# Mutational review of a nanobody against a putative redox protein from Bacillota

Target, the putative redox protein: MKANLSWDGKMGFTATGDSGHAIKMDVSAEAGGSDSGVRPLELLLHALGGCSGADVASILRKMQQKVEKFSIELDGTRAEEHPKRITQVHMIFRVAGHDIDPERVRHAVELSLTKYCSVAASLNATITHEVIVE

Starting nanobody, numbered sequentially along the chain: QVKLQQSGGGLVQPGGSLRLSCAASESISSFRFLGWYRQAPGNQRELVATILDDGGTGYADSVKGRFTISRDNAKNTVYLQMNNLEPGDTAVYYCNLDDLLGAVGHKEYWGQGTQVTVSS

All structures and effects on binding described here were computed, not measured.

Trial 1. F33A was evaluated for its effect on binding, and the prediction was favorable. In CDR1, F33 had rested against target S58, I59 and K62, whereas alanine touched only K62. Binder D98 gained packing against that lysine, and binder R32 lost its salt bridge to target D55. Removing the ring may have let the binder settle more closely around K62. F33A was carried forward.

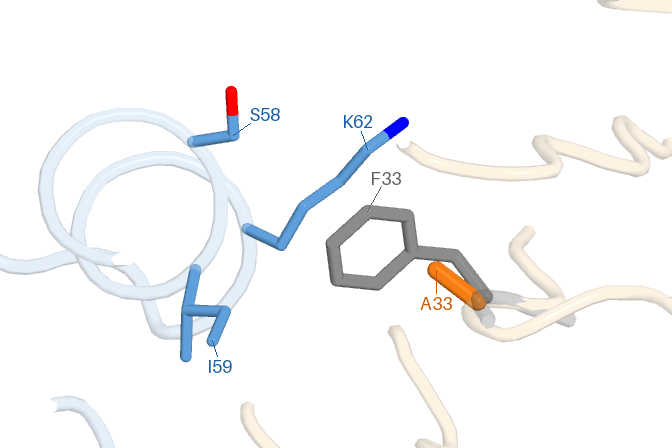
F33A beside target S58, I59 and K62, with the old side chain in gray, the new one in orange and target residues in blue. Dashes in these pictures mark polar contacts in a single prediction; the text follows the consensus of the predictions, so the two can differ.

Trial 2. R32T/T50K was predicted to impair binding severely relative to the best design so far. R32 in CDR1 had packed against target Y116 and hydrogen-bonded to its backbone, and T50 in CDR2 had done the same with target K62. The variant could not be placed reliably on the target. A lysine next to K62 could bring crowding and charge repulsion, but neither mutation was tested alone. Both were dropped.

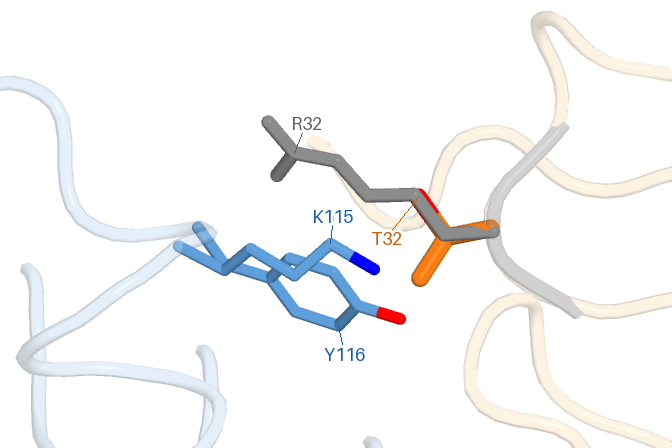
R32T, overlaid on the earlier design's pose, with target K115 and Y116.

Trial 3. Introducing L52V/T57S into CDR2 sharply lowered predicted affinity, and the pair was discarded. Valine kept the leucine's contact with target M63 and added target I59, while serine kept the backbone hydrogen bond to target R104. These contacts did not explain so large a loss.

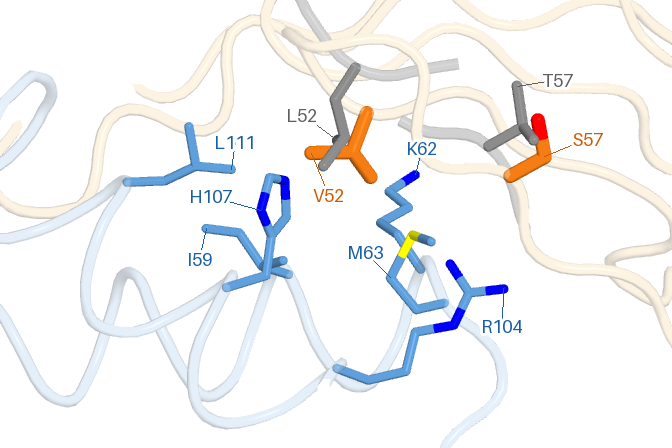
L52V/T57S among target I59, K62, M63, R104, H107 and L111.

Trial 4. The D53Y/T57D form was modelled as gripping the target less tightly and was set aside. D53 in CDR2 had made a salt bridge to target K115 and a hydrogen bond to target Y116, while tyrosine kept only the packing against Y116. Binder position 57 still bonded to target R104 through its backbone. The lost polar contacts of D53 were a plausible cause, though T57D may have contributed.

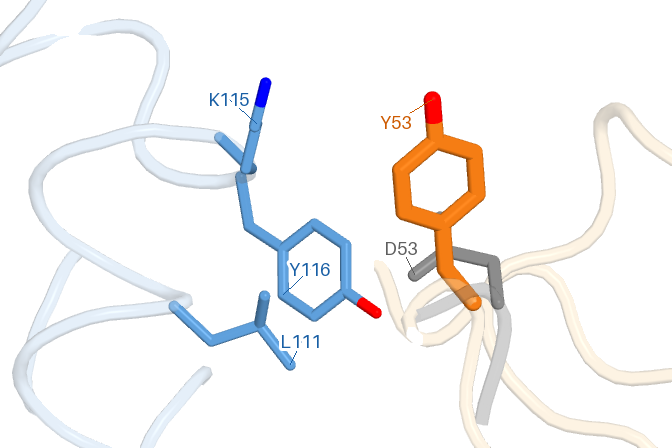
D53Y with target L111, K115 and Y116.

Trial 5. D53I was flagged for a predicted loss of affinity and was not kept. Like tyrosine, isoleucine lay against target Y116 but gave up the hydrogen bond to it and the salt bridge to target K115. In both trials, binder R32 gained a backbone hydrogen bond to Y116 and binder L52 reached target L111, without making up the difference. This suggested that packing could not replace the carboxylate.

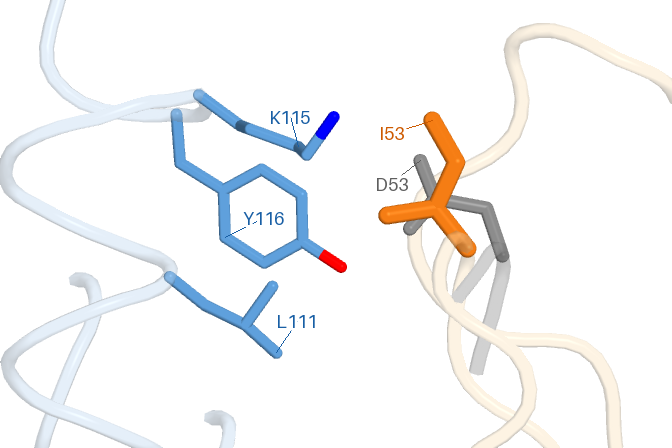
D53I with target L111, K115 and Y116.

Trial 6. D98L was assessed, and the computed verdict was strongly unfavorable. D98 in CDR3 had both packed against target K62 and formed a salt bridge with it, whereas leucine only grazed target S58 and K62. The mutation probably left a lysine surrounded by binder residues without its countercharge. The aspartate stayed.

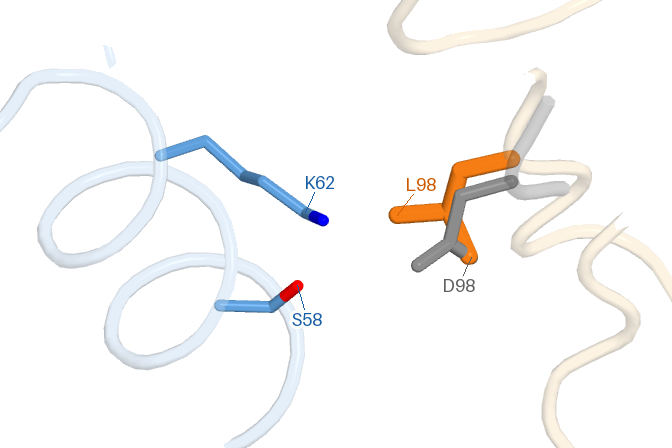
D98L with target S58 and K62.

Trial 7. R32L/L52Y was expected to weaken binding greatly and was rejected. Binder R32 had engaged target Y116, and binder L52 had leaned on target M63, but no dependable binding arrangement emerged for the variant. Losing the arginine's hydrogen bond or forcing a larger ring beside M63 could each have been responsible.

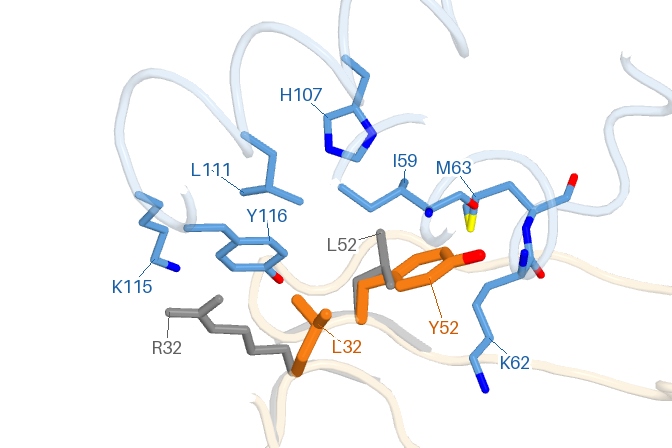
R32L/L52Y, overlaid on the earlier design's pose, with target residues including M63, L111 and Y116.

Trial 8. Introducing L52V/D53G cut predicted affinity steeply, and neither mutation was retained. The original CDR2 residues had contacted target M63, K115 and Y116, and the variant's placement was too uncertain to assign new contacts. Glycine removed the carboxylate and may have loosened the loop. L52V had now appeared in two large losses, though never by itself.

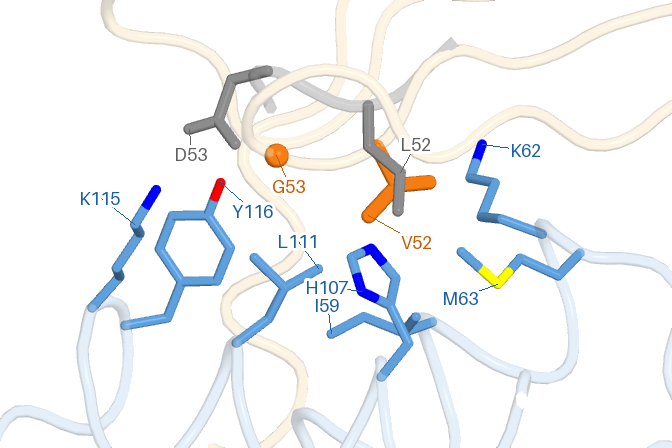
L52V/D53G with target residues including M63, K115 and Y116.

Trial 9. The L52S/D54Y form was predicted to hold the target far less tightly and was dropped. In CDR2, L52 had touched target M63, while D54 had hydrogen-bonded to target H107 and packed against target L111. The modelled complex was unreliable. A small polar serine would probably suit the methionine poorly, but its effect could not be separated from the tyrosine's.

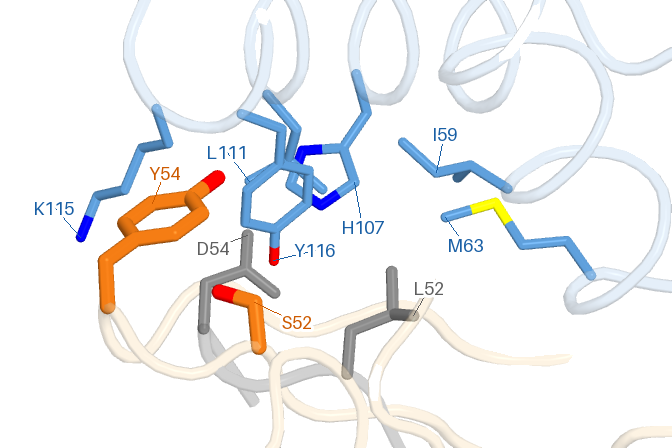
L52S/D54Y with target residues including M63, H107 and L111.

Trial 10. Y59D/L100I drew a flag for a computed drop in affinity and was not adopted. Binder position 59 in CDR2 only brushed target Q64 before and after. L100 in CDR3 had skimmed target D55, S58, I59, K62 and Y116, and isoleucine settled against K62. Binder G102 gained a backbone hydrogen bond to D55, while framework Y37 lost its hydrogen bond to K62. This mixed exchange pointed to no clear cause.

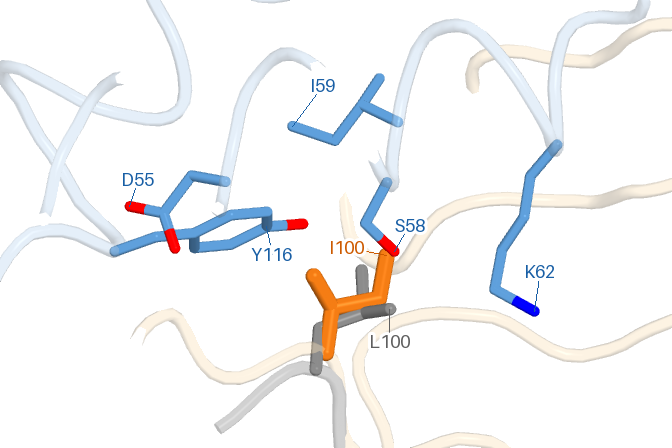
L100I with target D55, S58, I59, K62 and Y116.

Trial 11. G56I was evaluated, and the predicted effect on binding was favorable. The CDR2 glycine had scarcely reached target M63, whereas isoleucine packed against target H107. A hydrophobic side chain here probably covered helix surface that glycine had left unused. G56I joined F33A in the best design so far.

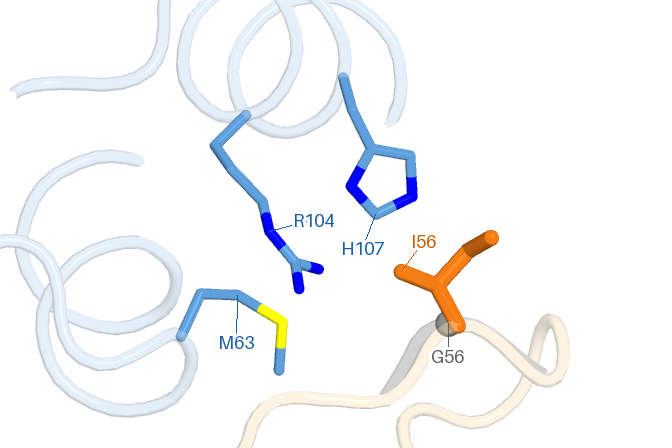
G56I with target M63, R104 and H107.

Trial 12. A33V was predicted to impair binding badly, so alanine was kept. Valine still packed against target K62, and binder L100 even gained contacts with target I59 and Y116, so the contacts alone did not account for the result. With both phenylalanine and valine faring worse than alanine, limited room beside K62 was a reasonable inference.

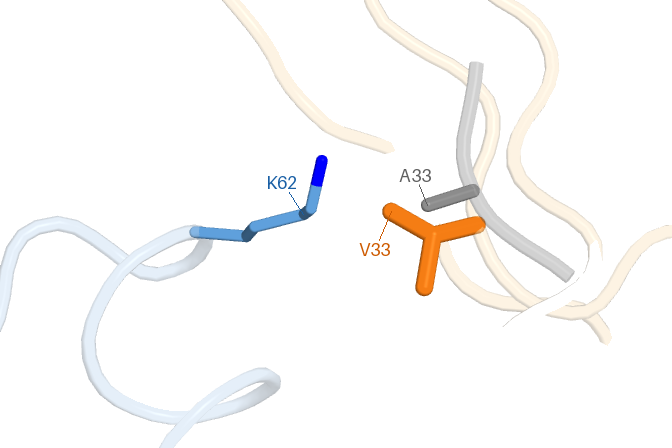
A33V with target K62.

Trial 13. Introducing D53S/T57I lowered modelled affinity, and the pair was left out. In the best design so far, D53 no longer showed the salt bridge to target K115, but still hydrogen-bonded to and packed against target Y116. Serine kept only the hydrogen bond. Binder position 57 retained its backbone bond to target R104, and binder R32 gained one to Y116. The lost packing may have mattered, although T57I could share the blame.

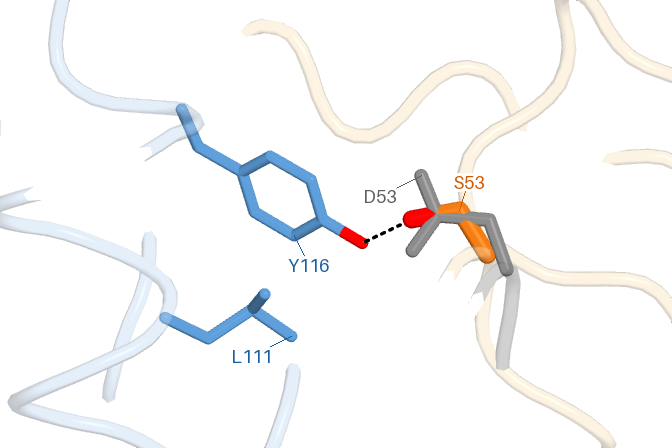
D53S with target L111 and Y116.

Trial 14. The S30R/G102W form was computed to grip the target more tightly. Position 30 in CDR1 made no lasting target contact with either residue. In CDR3, G102 had made none either, but tryptophan packed against target A54 and S58 and hydrogen-bonded to S58. This added coverage of the helix was the likelier explanation, though the mutations were not separated. Both were carried forward.

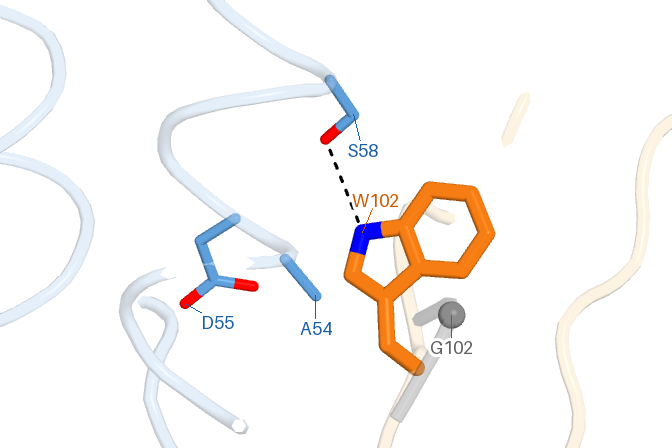
G102W with target A54, D55 and S58.

Trial 15. H106N was flagged as making little difference to predicted affinity and was not taken up. Neither residue at this CDR3 position engaged the target consistently. Binder L100 gained packing against target K62 while binder Y37 lost its hydrogen bond to it, changes that were apparently minor or offsetting.

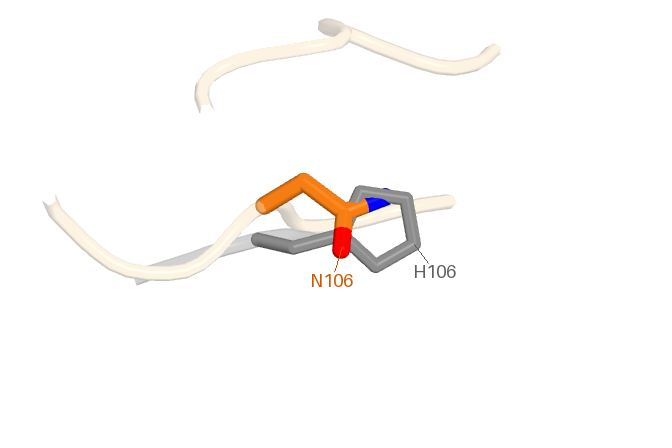
H106N, with no target residue near enough to be drawn.

Trial 16. W102I was assessed for its effect on binding, and the prediction was neutral. Isoleucine preserved the packing against target A54 and S58 but lost the hydrogen bond to S58. Binder L100 and Y37 changed contacts as in the preceding trial. Hydrophobic coverage thus seemed to matter more here than the tryptophan's hydrogen bond. W102 stayed.

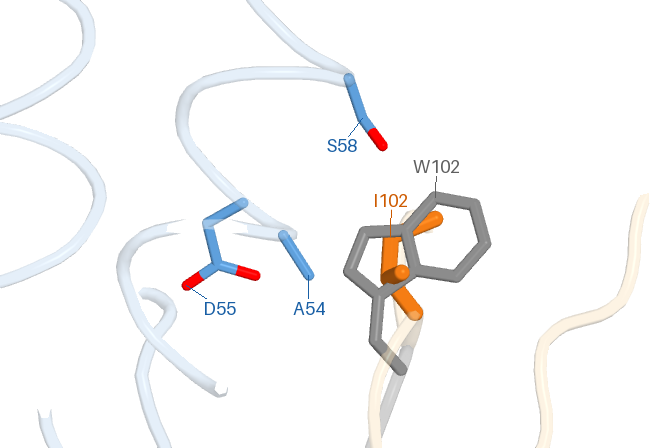
W102I with target A54, D55 and S58.

Trial 17. G58R was expected to impair binding and was not kept. The CDR2 glycine had made only glancing contact with target M63 and R104. Arginine packed against target M63, Q64 and R104 and hydrogen-bonded to the M63 backbone, but brought its positive charge close to R104. Binder N96 gained a hydrogen bond to target K62, and framework L47 lost its backbone bond to Q64. Repulsion and that lost bond may have outweighed the added contacts.

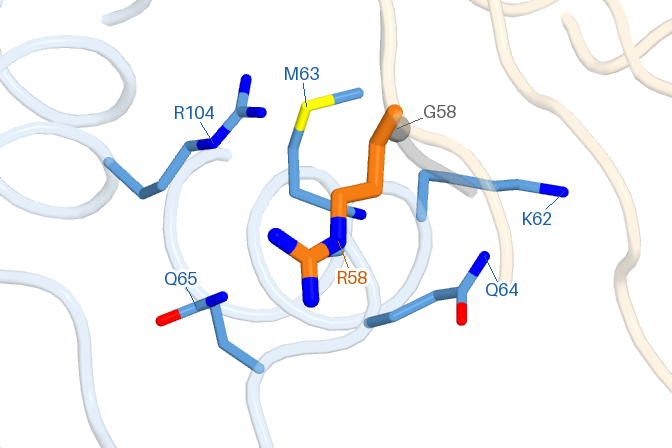
G58R with target K62, M63, Q64, Q65 and R104.

The best design overall carried S30R/F33A/G56I/G102W. It was predicted to bind far better than the starting nanobody, and its interface was modelled with confidence.

Final sequence: QVKLQQSGGGLVQPGGSLRLSCAASESISRFRALGWYRQAPGNQRELVATILDDGITGYADSVKGRFTISRDNAKNTVYLQMNNLEPGDTAVYYCNLDDLLWAVGHKEYWGQGTQVTVSS

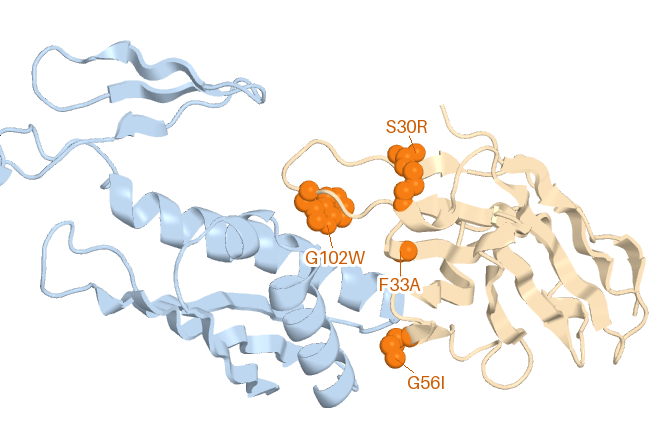
The final complex, with the target in pale blue, the binder in pale orange and the side chains of S30R/F33A/G56I/G102W as orange spheres.

The predictions favored a binder built around target K62, with an acidic partner at binder D98 and a small side chain at binder A33. Binder Y37, L47 and T50 completed that site, although the Y37 hydrogen bond could be lost with little net change. Alongside it, they favored binder D53 for combined hydrogen bonding and packing at target Y116. They also supported keeping binder R32 against target Y116, hydrophobic binder L52 against target M63 and polar binder D54 at target H107, though these were only changed in pairs. Binder T57 held target R104 through its backbone, and no pair that replaced it helped.

Predicted gains also accompanied hydrophobic side chains in place of binder glycines, at position 56 against target H107 and at position 102 against target A54 and S58, where tryptophan and isoleucine served about equally. The predictions argued against bulk at binder position 33, removal of the carboxylate at 53 or 98, and arginine at 58 beside target R104. Added contacts alone were a poor guide when the size or charge of a side chain did not suit its site.